# Substitutions in a minibinder against a Flavobacteriaceae response regulator

The starting design was a 74-residue minibinder that laid two helices and their connecting loop against a response regulator from Flavobacteriaceae, or possibly one domain of that protein. Every structure and binding change described here came from a computational model, not from experiment.

Target sequence: MGKIAIIDDNLFFRKITFHLLKKTGVTEDNILMFENGKEAFEYIIKNIKNKNLLPELILLDLNMPIVTGWKFLSLFRIVNEKHNYNPQIYILTSSVDHKDISRAKSIHEVNGYLIKPIKTNDLNDLLKKSELKINVPE

Starting binder sequence: MSERERRRRALLELLRSGAIALREYLERLNDEDDPEGREDDIRIAEETFEELKELVVRELEKAEGEEGEEEEEQ

Structure prediction before any mutation:
């Protein structure tokens, strides 16, 4: 069973994404929630030797305090190279800035860019594209 | 501004930002051409905001209890 991480500092959007994932059939035990990139990074490092605990899909907000989404991605590249850990990462953000979109496209670890707020159908499409080993009904 | 007052303001801002986010979410649903999914998404959004309200109320009540304890330490 693959895990999905939500990394977003906005409590409502974090909770709504959690509930929408459950509506698509993802079991609650497979959803990880983090309020910032530091918390998420610490979880990944703590569990790096146990791949079953690591997320296979990461929904990442860009505009977070302390550790921004961009900073998280730069730190994550180091972990990726050292530990051969390659989850799918989708940016889920309010930013429509073409510089942010172009920058995201230039980062090979990033699999997609979605504009908040997300709806059930957006998540369904994302999960089908990712083909994760999670309990998702068709 | 005291630490308690700062925390209280942060909790109320959490509720305010959640209300703004709920409004944005409902506005996006109004743009969708999927009535079946829309009803479920509205219900989920309302329930999610209610959860946020309950969290804020609980944390504000804890801050009131801690307020009494902090006064004794001074």
């Amino acid at each position: 069973m693959g895990k999905i991480a939500i990394i977003d500092d906005n409590l409502f959007f974090r909770k709504i994404t959690f509930h929408l994932l459950k509506k698509t059939g993802v079991t609650e035990d497979n959803i990880l929630m983090f309020e910032n990139g530091k918390e998420a990074f610490e979880y990944i490092i703590k569990n790096i030797k146990n791949k079953n605990l690591l997320p296979e899909l990461i929904l990442l907000d860009l505009n977070m305090p302390i550790v921004t989404g961009w900073k998280f991605l730069s730190l994550f590249r180091i972990v990726n190279e050292k530990h051969n850990y390659n989850p799918q990462i989708y940016i889920l953000t309010s930013s429509v800035d073409h510089k942010d979109i172009s920058r995201a496209k230039s980062i090979h670890e990033v699999n997609g860019y979605l504009i908040k707020p997300i709806k059930t159908n957006d998540l369904n499409d994302l999960l089908k594209k990712s083909e994760l080993k999670i309990n998702v009904p068709e | 501004m005291s630490e308690r007052e700062r925390r209280r303001r942060a909790l109320l801002e959490l509720l305010r930002s959640g209300a703004i986010a709920l409004r944005e979410y409902l506005e996006r649903l109004n743009d969708e051409d999927d009535p079946e999914g829309r009803e479920d998404d509205i219900r989920i959004a309302e329930e999610t905001f209610e959860e946020l309200k309950e969290l804020v109320v609980r944390e504000l009540e804890k801050a009131e209890g801690e307020e009494g304890e902090e006064e004794e330490e001074q």

The site comprised a target helix, running through Leu11, Phe12, Ile16 and on to Lys23, and a nearby loop containing Pro117 and Lys119. The binder's first helix placed Leu14, Ala21, Leu22 and Tyr25 against the nonpolar groups. Its second helix followed the target helix with Ile44, Thr48 and Leu52. Salt bridges joined binder Glu51 to target Lys15, binder Asp40 and Asp41 to target Lys23, and binder Glu32 to target Lys119.

Each round modified the best design so far, called the reference, and was compared with it.

## Round 1: F49L

F49L was predicted to be damaging, and the substitution was dropped. Phe49, on the binder's second helix, had only grazed target Phe12, yet with leucine the model could not place the binder reliably. The ring may have supported the binder's own helix packing, but its faint target contact did not explain the result.

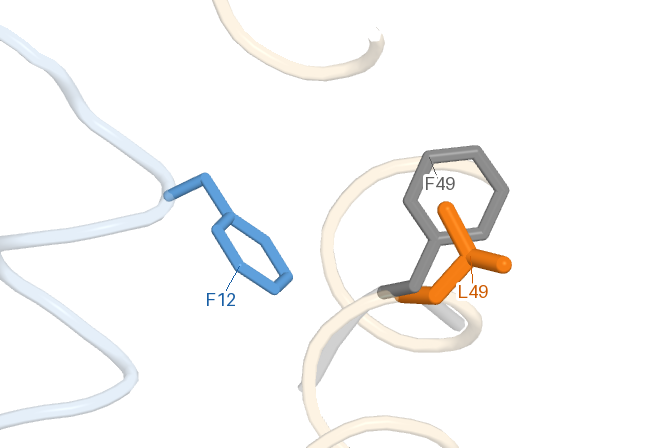
F49L beside target Phe12, with the old side chain in gray, the new one in orange and target residues in blue. These views use one predicted model apiece and draw its polar contacts as dashes; a bond that most other predictions lack is treated as absent in the text.

## Round 2: A21Y and D41S

The variant carrying A21Y and D41S scored below the reference and was set aside. Binder Ala21 had nestled against target Phe12 and Phe13, while binder Asp41 had formed a salt bridge with target Lys23 and a hydrogen bond to Thr120. No dependable bound arrangement emerged. Tyrosine may have been too large for the alanine's space, though the two changes could not be separated.

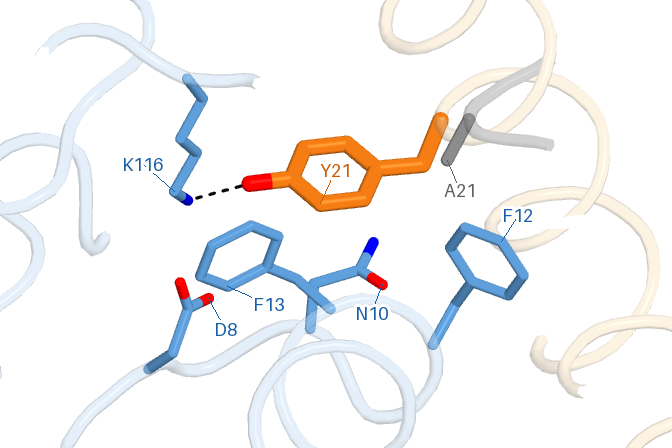
A21Y with target Asp8, Asn10, Phe12, Phe13 and Lys116.

## Round 3: E51R

Predicted affinity fell with E51R, so the reference stood. Glu51, on the binder's second helix, had paired with target Lys15 and hydrogen-bonded to His19. The arginine variant's placement was uncertain, plausibly because the charge reversal removed the lysine's partner and set two positive groups side by side.

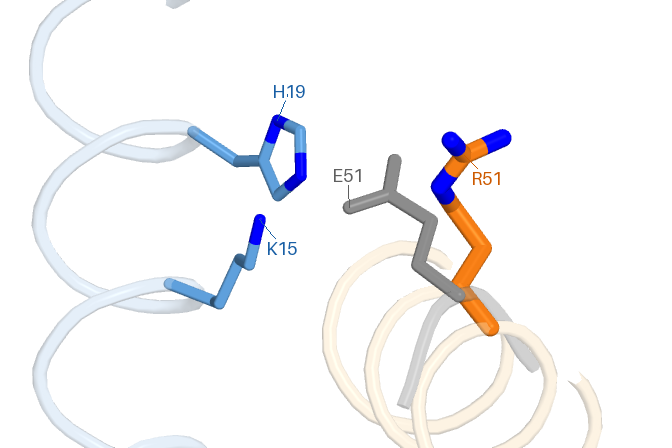
E51R with target Lys15 and His19.

## Round 4: L22H

L22H was predicted to be advantageous and became the reference. Histidine, on the binder's first helix, rested against target Phe12 as leucine had, and binder Tyr25 and Phe49 now packed against that ring too. The flat imidazole may have let these neighbors close more snugly around it.

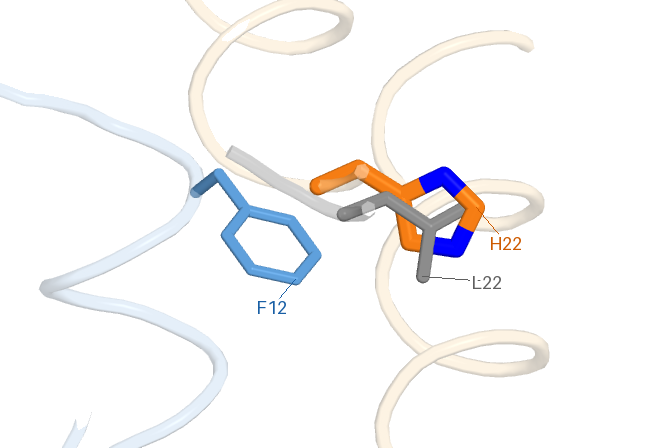
L22H beside target Phe12.

## Round 5: D41Y

With D41Y, predicted affinity rose, and the substitution was carried forward. This position on the binder's second helix gave up its salt bridge to target Lys23. Tyrosine instead lay against target Leu20, Lys119 and Thr120, hydrogen-bonding to the threonine, including its backbone. A ring with a polar tip seemed well suited to this mixed surface.

Elsewhere, binder Ser17 gained a backbone hydrogen bond with target Asn10, and binder Arg28 no longer sat close to the like charge of target Lys119. Binder Leu29 and Asp40 lost their packing against target Lys119 and Lys23, respectively.

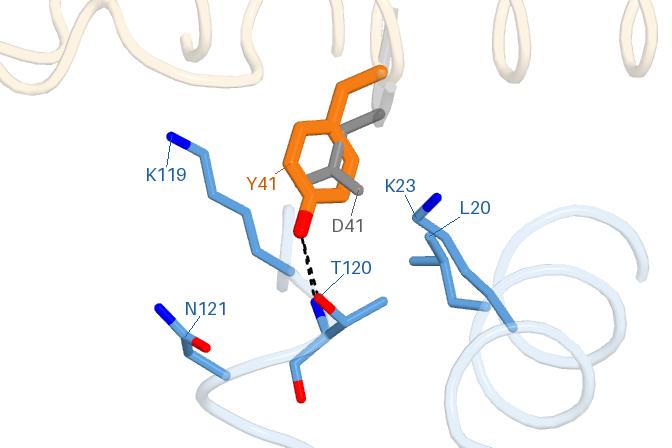
D41Y with target Leu20, Lys23, Lys119, Thr120 and Asn121.

## Round 6: E24D and A45V

Together, E24D and A45V scored far below the reference, and neither was kept. The faint contact of binder residue 24 moved from target Phe13 and Ser94 to Pro117. Binder Ala45 had skimmed target Phe12 and Ile16, whereas valine pressed on Ile16.

Binder Tyr25 and Arg28 picked up contacts, but Tyr41 lost its hold on target Lys119 and the Thr120 backbone, and the bond between binder Ser17 and target Asn10 disappeared. Either substitution could have driven this rearrangement.

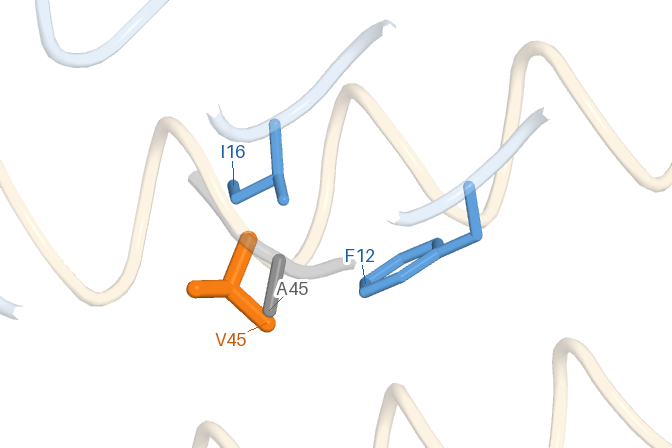
A45V with target Phe12 and Ile16.

## Round 7: S17N and R28K

S17N with R28K was predicted to be tolerated, with no clear gain, so the reference was unchanged. On the binder's first helix, Asn17 preserved the backbone hydrogen bond with target Asn10, and Lys28 lay against target Pro117 as arginine had. Both retained the polarity or charge of the original residue, consistent with the neutral result.

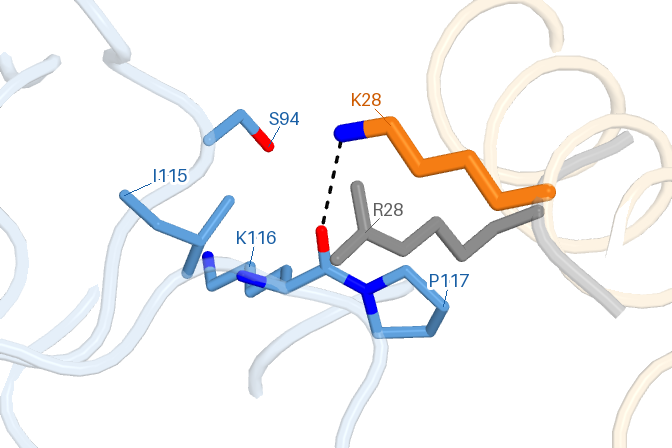
R28K with target Ser94, Ile115, Lys116 and Pro117.

## Round 8: I44L and E64D

The combination of I44L and E64D scored above the reference and replaced it. Binder Ile44 had touched target Ile16 and Lys23; leucine covered Ile16, His19 and Leu20. Branching farther from the backbone may have fitted this largely nonpolar stretch better. Binder residue 64 had no persistent target contact in either form, making I44L the likelier contributor, although it was not tested alone.

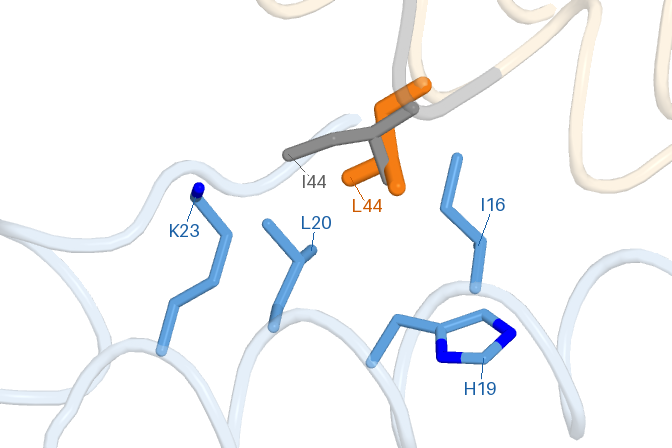
I44L with target Ile16, His19, Leu20 and Lys23.

## Round 9: A45V

On its own, A45V was predicted to be severely damaging and was rejected. Valine again pressed on target Ile16. As in round 6, binder Tyr25 reached target Phe13 and binder Arg28 engaged Pro117 and Lys119, while binder Tyr41 lost its packing against Lys119.

Valine was thus sufficient for a large loss without E24D. Its branched side chain probably acted as a wedge where only a methyl group fitted, so the added contacts did not mean a better fit.

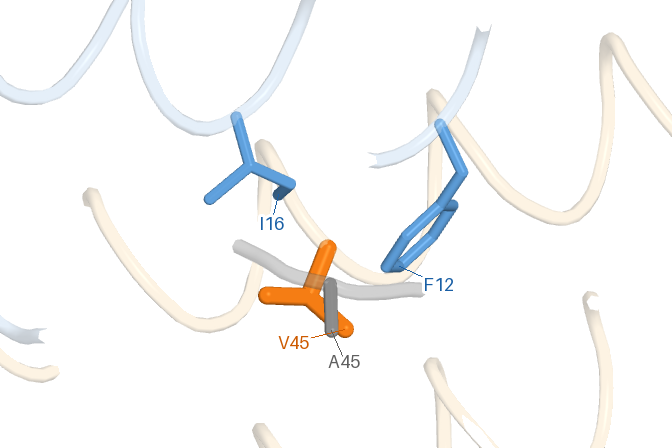
A45V beside target Phe12 and Ile16.

## Round 10: Y25L and R28M

Predicted affinity fell sharply with Y25L and R28M, and both were discarded. Binder Leu25 kept the tyrosine's contacts with target Phe12, Ile16 and Pro117. Binder Met28 still touched Pro117 but could not reproduce the hydrogen bonds that arginine had by then made to the backbone of target Ser94 and Lys116.

The binder shifted, and its Ser17 lost the bond with target Asn10. Removing the polar anchor at position 28 was a plausible cause, but was not isolated.

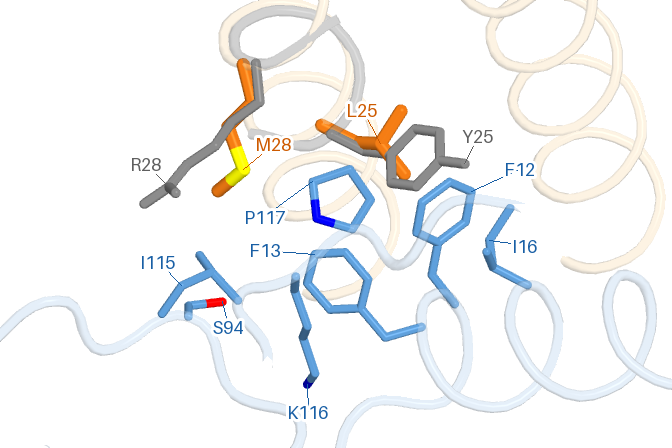
Y25L and R28M with target Phe12, Phe13, Ile16, Ser94, Ile115, Lys116 and Pro117.

## Round 11: Y25N

Y25N scored above the reference and was adopted. The smaller side chain on the binder's first helix touched only target Pro117, giving up Phe12 and Ile16. Binder Leu14 regained target Leu11, binder Leu29 met Pro117, and binder Arg28 traded its packing on Pro117 for a hydrogen bond to Ser94. The salt bridge from binder Glu32 to target Lys119 was lost, as was binder Tyr41's contact with target Leu20.

The aromatic ring was evidently dispensable. A compact polar residue may have let the binder settle better against the target loop.

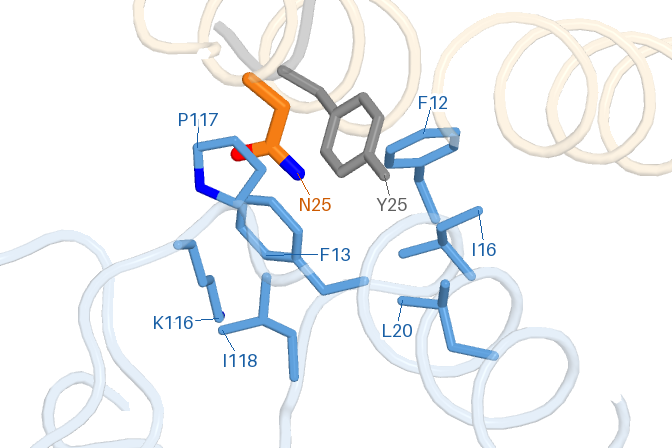
Y25N with target Phe12, Phe13, Ile16, Leu20, Lys116, Pro117 and Ile118.

## Round 12: N30Q and E51F

Pairing N30Q with E51F was predicted to be highly damaging, and the reference was retained. In the binder's loop, Asn30 had made a backbone hydrogen bond with target Lys119, whereas glutamine found no lasting partner. Binder Phe51 leaned on target Lys15 and lacked the glutamate's hydrogen bond to His19.

Binder Asn25 gained target Phe13, but binder Ala21, Arg28 and Thr48 lost contacts with target Phe12, Ser94 and His19, respectively. With polar links removed at two separate places, neither substitution could be singled out.

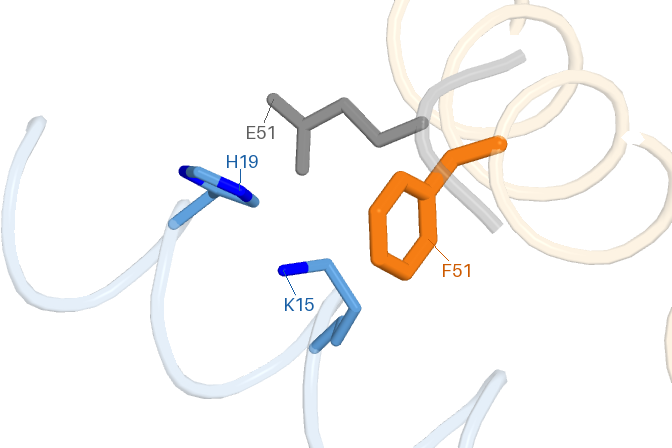
E51F with target Lys15 and His19.

## Round 13: A45E

A45E scored far below the reference and went no further. The model could not settle on a binding arrangement. Glutamate would have put a larger, charged group beside nonpolar target Phe12 and Ile16. Taken with the valine result, this suggested that binder position 45 had little room to spare.

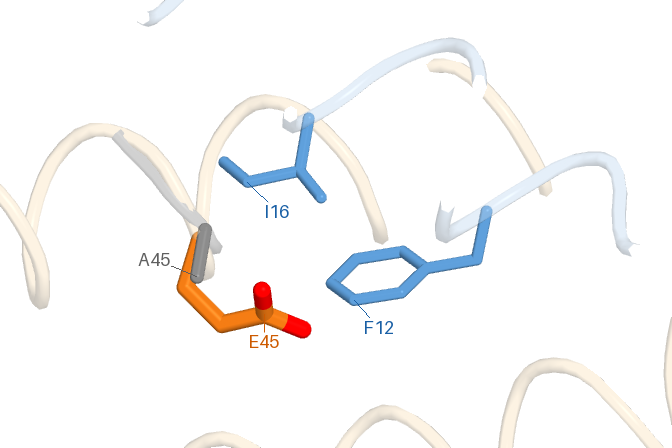
A45E, with the variant laid onto the earlier design's pose, beside target Phe12 and Ile16.

## Round 14: S17H and F49L

With S17H and F49L, predicted affinity fell, and the pair was not kept. Binder His17 merely brushed target Asn10, without the earlier backbone hydrogen bond. Binder Leu49 scarcely reached target Phe12, against which phenylalanine had packed, and binder Leu52 lost that ring too. Thinner coverage of Phe12 would agree with round 1, though histidine may also have contributed.

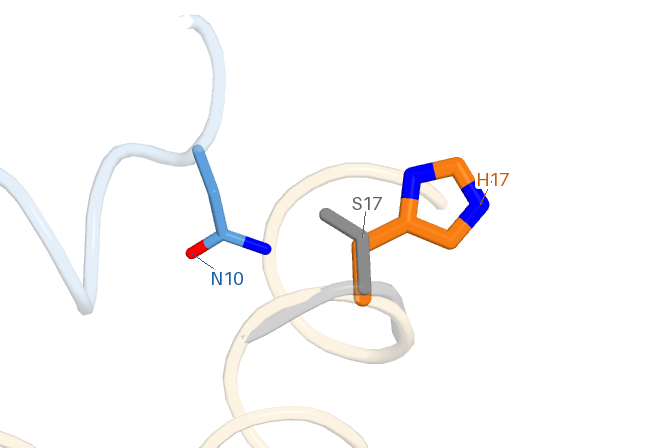
S17H beside target Asn10.

## Round 15: L14T and R38T

Predicted affinity rose with L14T and R38T, which together formed the new reference. Thr14, on the binder's first helix, maintained the contact with target Leu11. On the second helix, Arg38 had only just reached target Lys119, while threonine hydrogen-bonded to it. Replacing a positive group with a hydroxyl near a lysine offered a reasonable explanation, but the individual effects were unresolved. The gain came despite binder Arg28 losing a hydrogen bond to target Ser94.

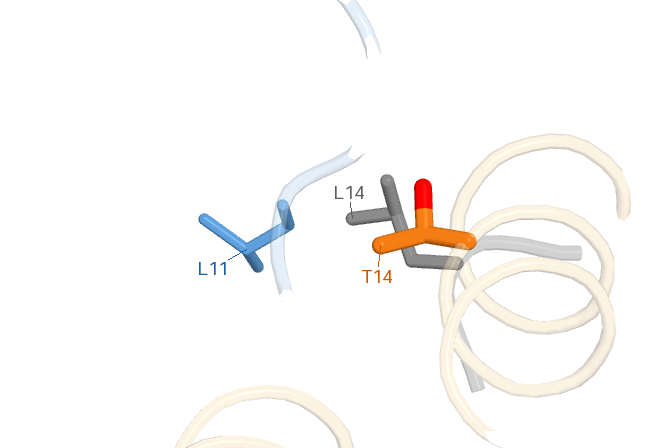
L14T beside target Leu11.

## Round 16: L52Q

L52Q was predicted to be strongly damaging, so leucine stayed. Both side chains at this position on the binder's second helix lay against target Leu11 and Phe12, and the contacts alone did not explain the loss. Glutamine probably paid a penalty for bringing its amide out of water and against a nonpolar patch.

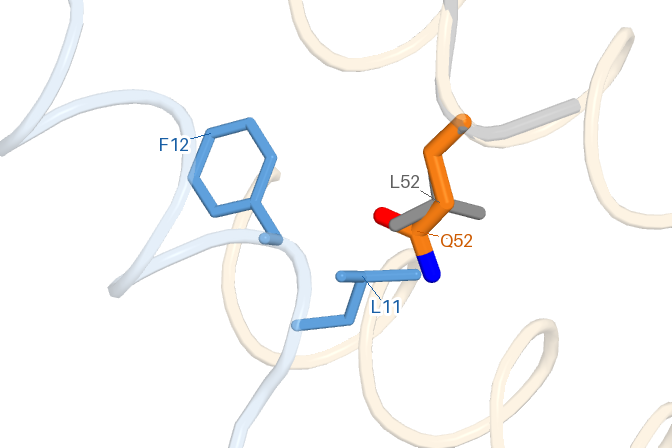
L52Q with target Leu11 and Phe12.

## Round 17: E51F

E51F alone scored far below the reference and was rejected. Phenylalanine rested on target Lys15 but supplied neither the salt bridge to it nor the hydrogen bond to His19. Binder Thr48 also lost target His19, and binder Leu52 lost target Phe12. This substitution was enough for a large loss without N30Q and, like E51R, pointed to a need for the carboxylate.

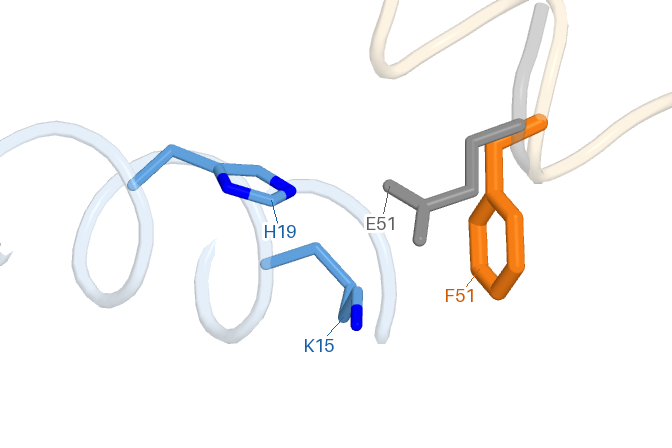
E51F beside target Lys15 and His19.

## The final design

The best design was the reference from round 15, carrying L14T, L22H, Y25N, R38T, D41Y, I44L and E64D. It scored far above the start, and its interface was modelled with confidence.

Final binder sequence: MSERERRRRALLETLRSGAIAHRENLERLNDEDDPEGTEDYIRLAEETFEELKELVVRELEKADGEEGEEEEEQ

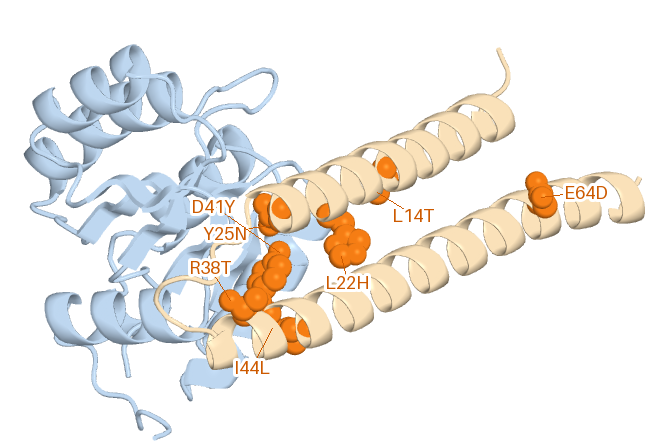
The whole final complex, with the target in pale blue, the binder in pale orange and side chains that differ from the start as orange spheres.

## What the predictions favor for this target

The predictions favored close coverage of target Leu11, Phe12 and Ile16. Binder Ala21, His22, Thr48, Phe49 and Leu52 surrounded Phe12, with an aromatic ring preferred at 49 and a nonpolar side chain at 52. Binder Thr14 sufficed against Leu11. Leucine at binder position 44 covered target Ile16, His19 and Leu20, and tyrosine was preferred to aspartate at 41, where it finally rested on target Ile16 and Pro117.

The clearest polar preference was for glutamate at binder position 51, facing target Lys15 and His19. Around target Ser94, Pro117 and Lys119, the model favored a compact asparagine at binder position 25. The best design also used Arg28, Asn30 and Thr38 for hydrogen bonds there, and Ser17 at target Asn10, although these four positions were only varied in pairs of substitutions.

The predictions argued against enlarging binder Ala45, making Leu52 polar, trimming Phe49 to leucine, or replacing Glu51 with a positive or aromatic residue. Bulk at binder position 21 and loss of hydrogen bonding at 28 were also suspect, on less direct evidence.